An arginine projects from a helix of RelE, the toxin of the RelE/RelB toxin-antitoxin system from Bacillota, at the rim of a largely hydrophobic surface. A 76-residue minibinder covers that surface with its first helix and pairs its first strand with an exposed target strand.

Target sequence: MLSRTFIEVPLFTKRWKEIGLTDEELTALQLLLLKDPQSGPVMEGTGGIRKVRFPLENKGKSGSVRVCYTDFEEYEVIYLITAFTKDEQDNLTQNEKQMLKKLVKSLKDEAAKNRRDKS

Starting binder sequence: LVVTEFEIDEKGNVKIIKRVITDLSDEERIKEDALALMALYVLLYDMKGKTPEQLGKMYFGDEAEKVVKRFYEILA

Backbone model:
């Protein structure tokens, strides 16, 4: 039985609302990730940012939303980082990859600290 | 921060617990916003051509300068 705590980075919370998605879609996304936390492949060179394509319930007319997240299995934490409706970020520079590695490290350190603080 | 936990008992019952963490220190809050700025700057291509300073003003209001400063400190 898998267990995960989902933490929304403030950008994710804002972007989900901006693209018109509701708590119903968010719950569906979270259950999908709970079932298979590694559903989205890791974006190469980022140190662990995954991107999953989440189909919208109104298929046939709407495409899908892409969600960037991290899965820190040892801490049972998923950070939901952002969402967007077009997949235009295909050409990350080396500098951008290094920035994302630092983002991932910072989130992982936060997850580790929160686990110890819950004792 | 918005935190969601799913509790699934041995019988398969699902309970959803959603809470908002509001007691972050100023330093913790600025750090979280700086991480959000980093994601905004790198991952959202519709923000292409905007500087971290511009994005900070758009998303973080009066604290934009602190958030941007922390953003660069994390990258250093």
């Amino acid at each position: 039985m898998l267990s995960r705590t989902f933490i929304e980075v403030p950008l994710f919370t804002k972007r989900w609302k901006e693209i018109g998605l509701t708590d119903e879609e968010l719950t569906a996304l979270q259950l999908l990730l709970l079932k298979d936390p590694q559903s989205g492949p890791v974006m190469e060179g980022t140190g662990g940012i995954r991107k999953v394509r989440f189909p919208l319930e109104n298929k046939g007319k709407s495409g899908s939303v892409r969600v960037c997240y991290t899965d820190f299995e040892e801490y049972e934490v998923i950070y939901l980082i952002t969402a967007f409706t077009k997949d235009e970020q295909d050409n990350l520079t080396q500098n951008e990859k290094q920035m994302l590695k630092k983002l991932v490290k910072s989130l992982k350190d936060e997850a580790a600290k929160n686990r110890r603080d819950k004792s | 921060l918005v935190v969601t936990e799913f509790e699934i008992d041995e019988k398969g019952n699902v309970k959803i617990i959603k809470r908002v963490i509001t007691d972050l220190s100023d330093e913790e809050r600025i750090k979280e916003d700086a991480l959000a700025l980093m994601a905004l700057y790198v991952l959202l291509y519709d923000m292409k051509g905007k500087t971290p300073e511009q994005l900070g003003k758009m998303y973080f209001g009066d604290e934009a300068e602190k958030v941007v400063k922390r953003f660069y400190e994390i990258l250093a």

All structures and changes in binding are computed, and none is confirmed by measurement. Each variant carries edits to the binder and is compared with the working design, the best design up to that point.

The first variant combines T to G at position 4, V to F at position 42 and L to F at position 75. On this prediction, the edits would make binding far weaker. Originally, binder T4 pairs with target F6, V42 lies against target E96, M99 and L100, and L75 meets target M99. The variant cannot be placed reliably, so its contacts are unknown. Glycine may loosen the strand, and the rings may crowd the target helix.

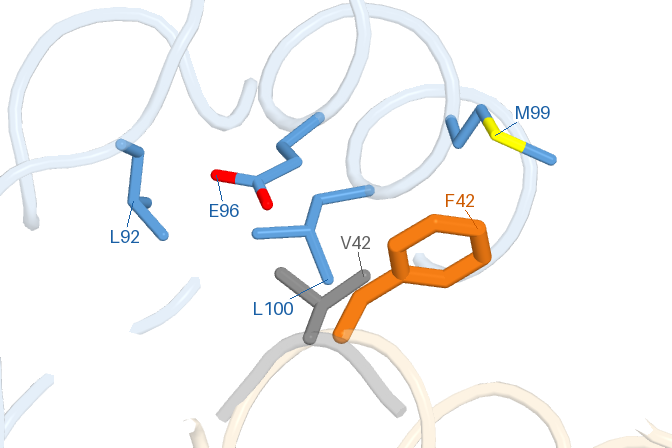
V to F at position 42, with the old side chain in gray, the new one in orange and target L92, E96, M99 and L100 in blue. Dashes in these pictures mark polar contacts in a single prediction; the discussion ignores those that don't recur across predictions.

With F to I at position 6, A to S at position 36 and L to N at position 44, the modelled complex binds more tightly than the working design. Binder I6, a good strand former, adds a backbone hydrogen bond to target R4. In the first helix, S36 hydrogen bonds to the backbone of target L11, while loop residue N44 exchanges nonpolar contacts for a hydrogen bond to target T82. Any of these could contribute, and all three edits are carried forward.

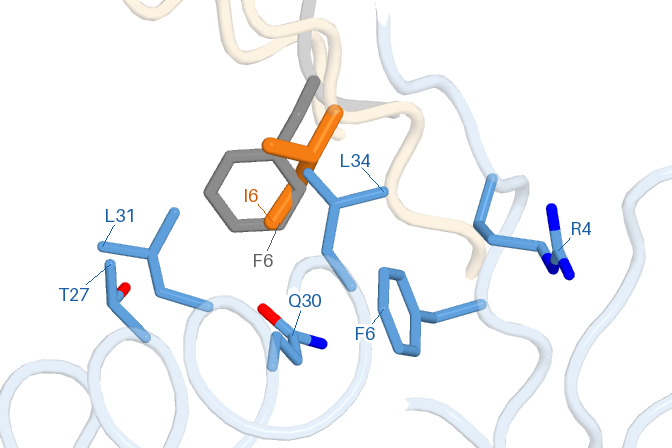
F to I at position 6, with target R4, F6, Q30, L31 and L34.

E to V at position 7 appears inconsequential for predicted binding. Either side chain rests against M1 at the target's terminus, suggesting that this strand position has little need of a charge. The working design keeps E7.

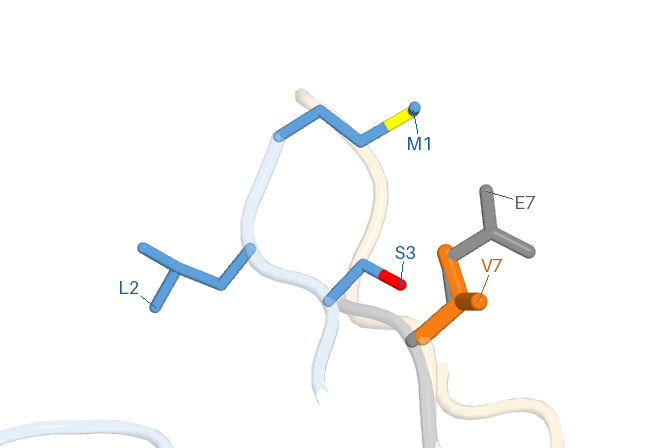
E to V at position 7, beside target M1, L2 and S3.

In this binder, T to I at position 4, E to Y at position 7 and A to Y at position 76 reduce computed binding. Binder I4 retains the contacts of threonine, Y7 shifts to target S3, and Y76 finds no stable partner. Among changes elsewhere, binder K18 loses its salt bridge to target D23 and I8 leaves target K35, which may outweigh the contacts gained.

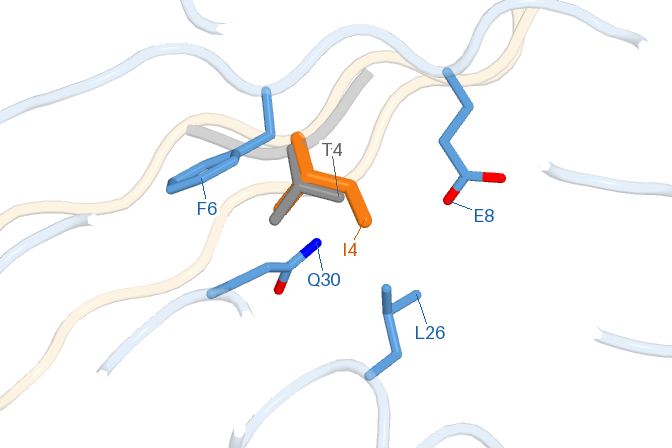
T to I at position 4, near target F6, E8, L26 and Q30.

E to Y at position 5 would, on this prediction, leave binding about the same. Binder E5 touches target T5 and forms a salt bridge with target K118, whereas tyrosine lies against target S3. The salt bridge seems dispensable, and the edit is not kept.

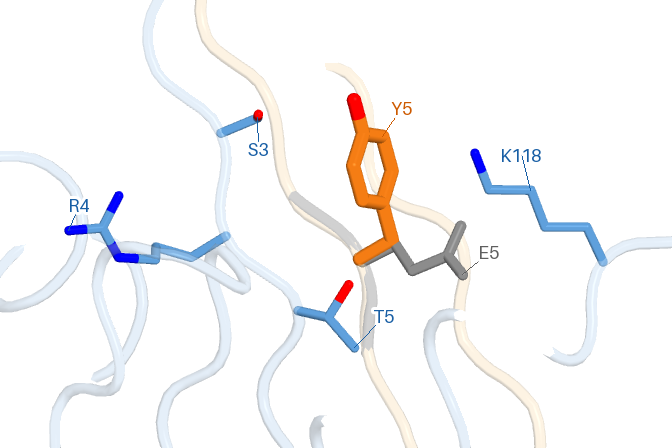
E to Y at position 5, with target S3, R4, T5 and K118.

The variant with E to W at position 32 is predicted to bind more tightly than the working design. Glutamate in the first helix touches target P10 but sits near the like charge of target E110. Tryptophan spreads across target P10, Y79, L107 and E110, and binder K31 gains a salt bridge to that glutamate. Relief of repulsion and burial of the ring probably both help. W32 is carried forward.

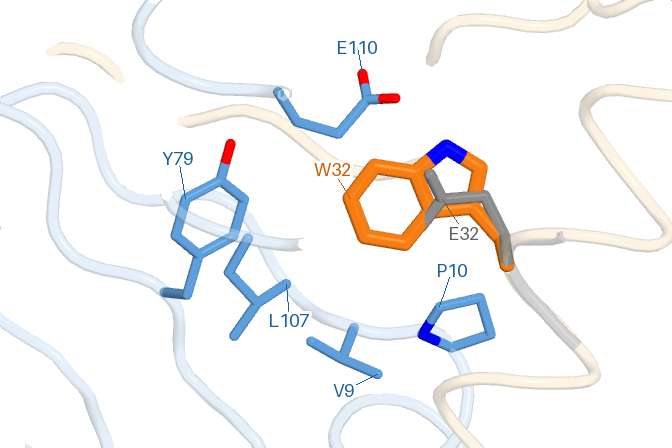
E to W at position 32, among target V9, P10, Y79, L107 and E110.

Together, T to I at position 4, E to L at position 5 and D to L at position 33 appear detrimental to modelled binding. Binder I4 preserves strand pairing, L5 loosens its contact with target T5, and L33 settles against target P10. The salt bridge from binder K18 to target D23 disappears, as in the earlier I4 variant, which casts suspicion on that edit without isolating it.

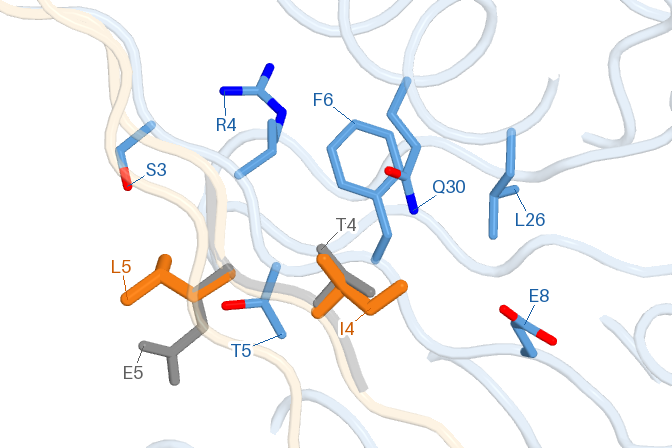
T to I at position 4 and E to L at position 5, with target S3, R4, T5, F6 and Q30.

E to D at position 7, A to L at position 39 and D to K at position 46 do not appreciably alter predicted binding. Binder D7 hydrogen bonds to target S3, and L39 presses on target L11, I81 and L103, which alanine only grazes. Binder K46, however, forfeits the salt bridge to target R15. Gains and losses may cancel, and the working design stands.

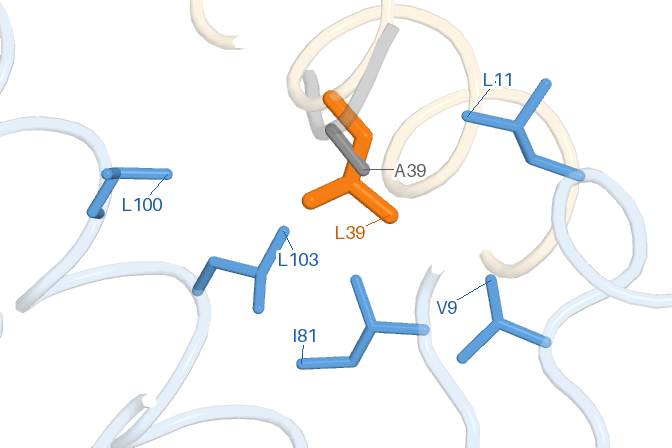
A to L at position 39, facing target V9, L11, I81, L100 and L103.

On this prediction, L to W at position 43, N to Y at position 44 and L to Y at position 75 would make binding weaker. Binder W43 extends to target I49, I81 and F84, Y44 hydrogen bonds to target R15, and Y75 gives up target M99 and a backbone hydrogen bond to target K102. Binder D46 also loses its salt bridge. The larger rings may displace more useful interactions than they supply.

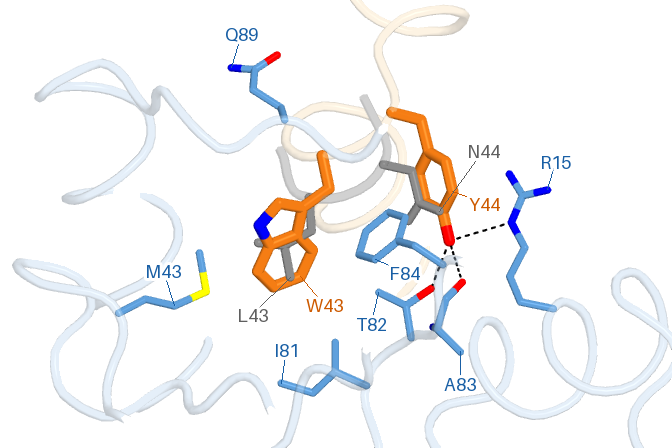
L to W at position 43 and N to Y at position 44, with target R15, M43, I81, T82 and F84.

With A to G at position 39, the computed complex is tighter than that of the working design. Glycine itself only skims target I81, T82 and L103, but binder W32 and S36 now reach target V9, and binder I6 reaches target L31. Although glycine usually costs helix stability, removing the methyl group may let this helix seat differently. G39 is carried forward.

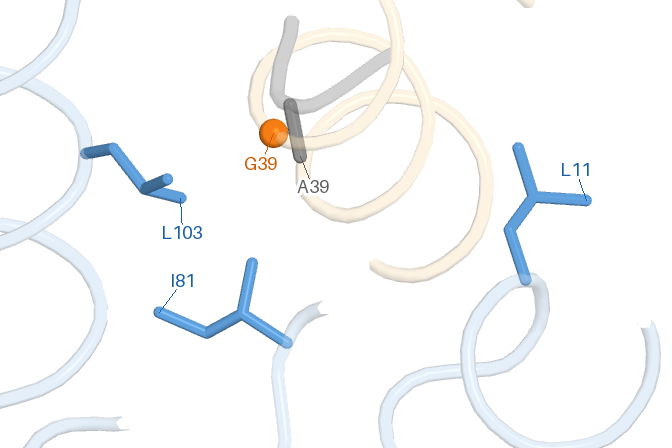
A to G at position 39, opposite target L11, I81 and L103.

D to W at position 33, N to Q at position 44 and I to Q at position 74 appear highly detrimental to predicted binding. Binder W33 leans on target P10, while W32 loses target V9. The longer Q44 keeps the hydrogen bond to target T82 but misses the backbone of target A83. Position 74 scarcely meets the target, so a polar residue there might instead disturb the binder's own fold. The effects cannot be separated.

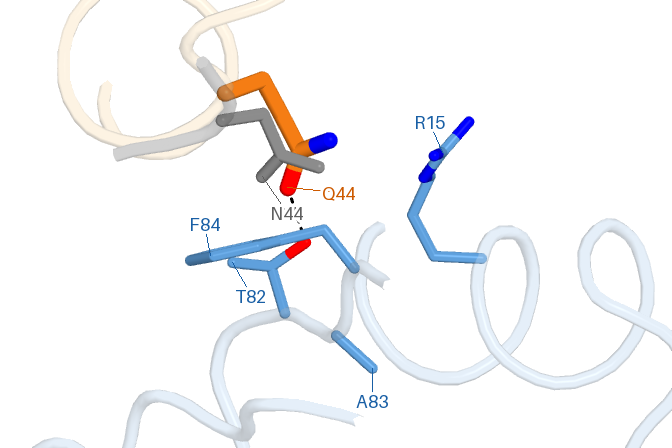
N to Q at position 44, with target R15, T82, A83 and F84.

In this binder, W to Q at position 32 reduces modelled binding. Glutamine retains target P10 but gives up target V9, Y79, L107 and E110. Since glutamine is also uncharged, the advantage of tryptophan probably involves its broad nonpolar ring, beyond any relief of repulsion.

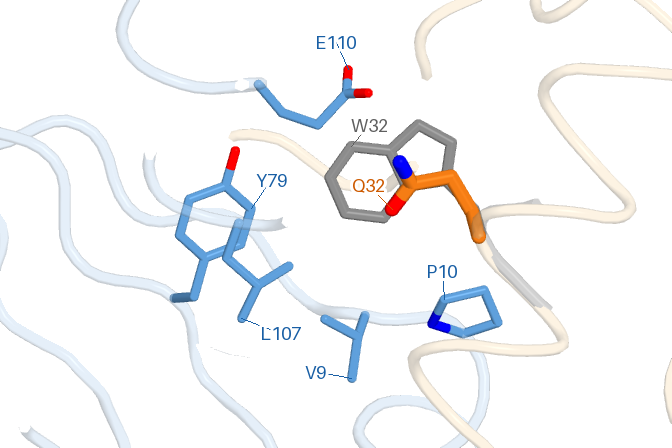
W to Q at position 32, among target V9, P10, Y79, L107 and E110.

M to I at position 38, Y to P at position 45 and Q to E at position 54 are expected to make binding stronger. Their own partners do not explain this: binder I38 still meets target L103, P45 still meets target F84, K86 and E88, and E54 has no lasting contact. Proline may stiffen the loop, where binder N44 gains target F84 and M47 gains target R15, but no edit is tested alone. All three are carried forward.

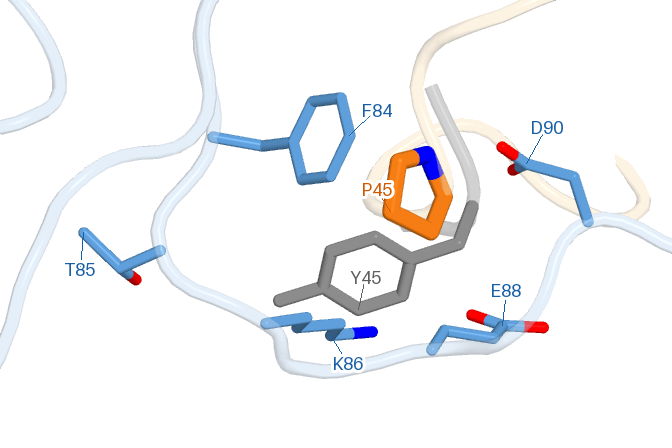
Y to P at position 45, beside target F84, K86 and E88.

The variant with L to F at position 1, Y to N at position 41 and L to Y at position 43 is predicted to bind far less tightly than the working design. Binder F1 keeps the same partners, but N41 no longer reaches target M99. Binder Y43 leaves target I49 and L100 for target F84, L92 and a hydrogen bond to K51. Lost hydrophobic packing along the first helix is a plausible cause.

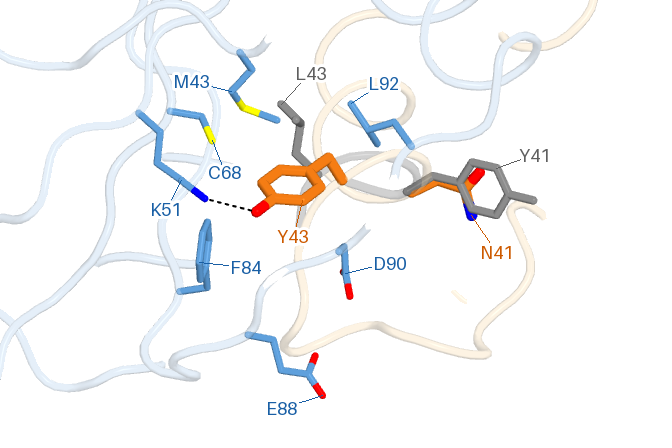
L to Y at position 43 and Y to N at position 41, with target M43, K51, C68, F84 and L92.

L to W at position 75 appears detrimental to computed binding. In the binder's third helix, tryptophan keeps contact with target M99 and adds a hydrogen bond to target N95. However, binder Y41 and V42 both lose target M99, suggesting that the large ring competes with them for this methionine.

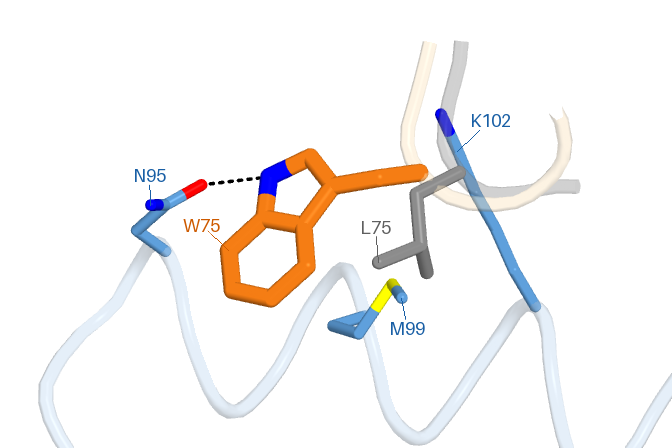
L to W at position 75, near target N95, M99 and K102.

D to E at position 26, K to T at position 31 and D to N at position 33 leave predicted binding essentially unaltered. Position 26 has no steady partner, and position 33 only brushes target P10. Removing binder K31 removes both a salt bridge to target E110 and a like charge near target K113, effects that may offset each other. The edits are not kept.

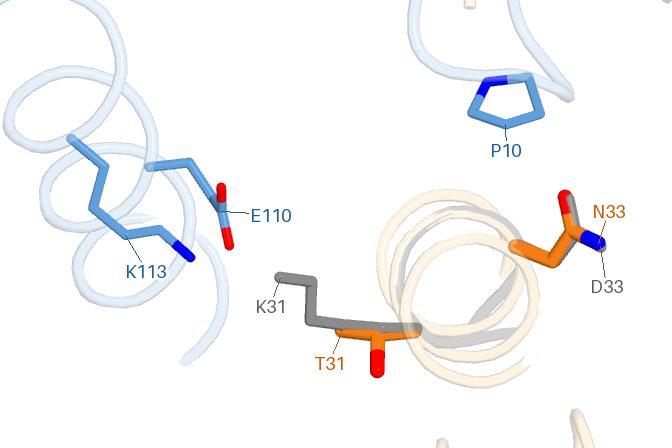
K to T at position 31 and D to N at position 33, with target P10, E110 and K113.

On this prediction, I to Y at position 8, L to Y at position 35 and M to Q at position 47 would make binding much weaker. Binder Y8 maintains strand pairing but leaves target L34, and Q47 largely withdraws from target R15. Binder Y35 adds contacts, including a hydrogen bond to target E110, yet W32 and S36 lose target V9. The added bulk may shift both strand and helix.

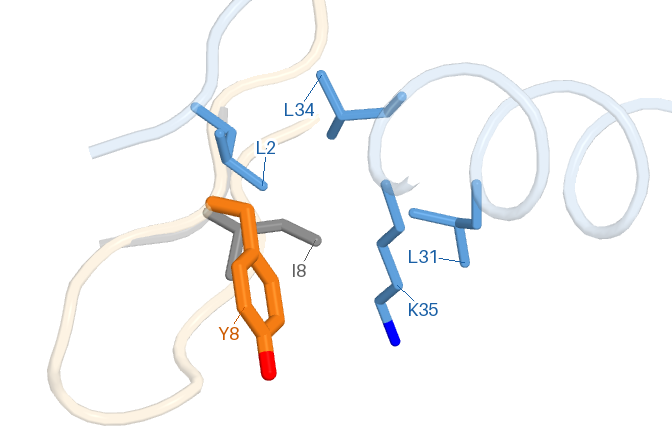
I to Y at position 8, beside target L2, L31, L34 and K35.

With D to M at position 33, the modelled complex binds about as tightly as the working design. Both side chains make only glancing contact with target P10, so the charge here seems to matter little. D33 is retained.

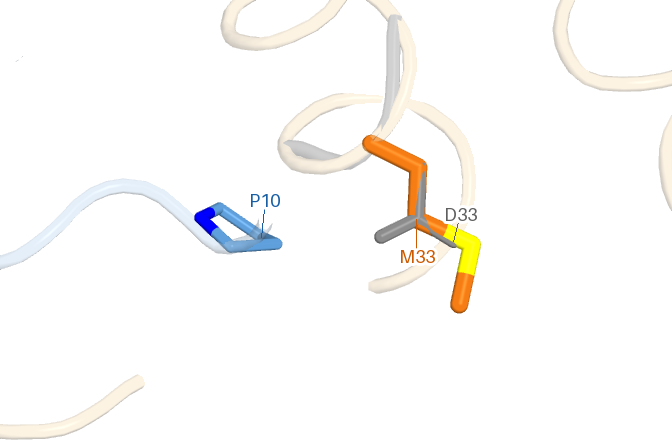
D to M at position 33, near target P10.

The best design overall carries I6, W32, S36, I38, G39, N44, P45 and E54, and is predicted to bind far more strongly than the starting design.

Final binder sequence: LVVTEIEIDEKGNVKIIKRVITDLSDEERIKWDALSLIGLYVLNPDMKGKTPEELGKMYFGDEAEKVVKRFYEILA

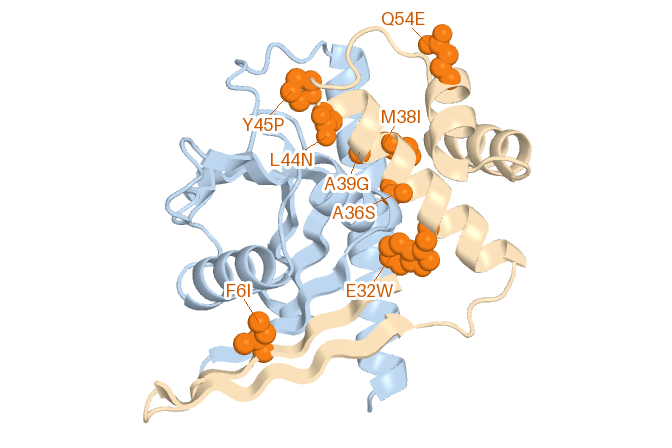
The final complex, with the target in pale blue, the binder in pale orange and side chains that differ from the start as orange spheres.

The predictions favor a binder strand that pairs with the target through positions 2, 4, 6 and 8, with threonine at 4 and isoleucines at 6 and 8 against the helix bearing target L34. In the binder's first helix, single edits support tryptophan at 32, beside target P10, Y79 and L107, and glycine over alanine at 39, although leucine there is tolerated in combination. Aliphatic residues at 35, 38, 42, 43 and 75, together with binder Y41, cover the hydrophobic surface around target M99, L100 and L103. On the evidence of combined edits, the predictions also favor short hydrogen bonding side chains at 36 and 44 and proline at 45, in a design where binder D46 and M47 engage target R15.

Positions 5, 7 and 33 tolerate the single edits tried. The predictions argue against glutamate or glutamine at 32 and tryptophan at 75. Less certainly, because the edits come in groups, they disfavor replacing binder T4 or Y41, lengthening N44, or placing aromatic rings at 8, 35, 42 and 43, even where a ring adds contacts.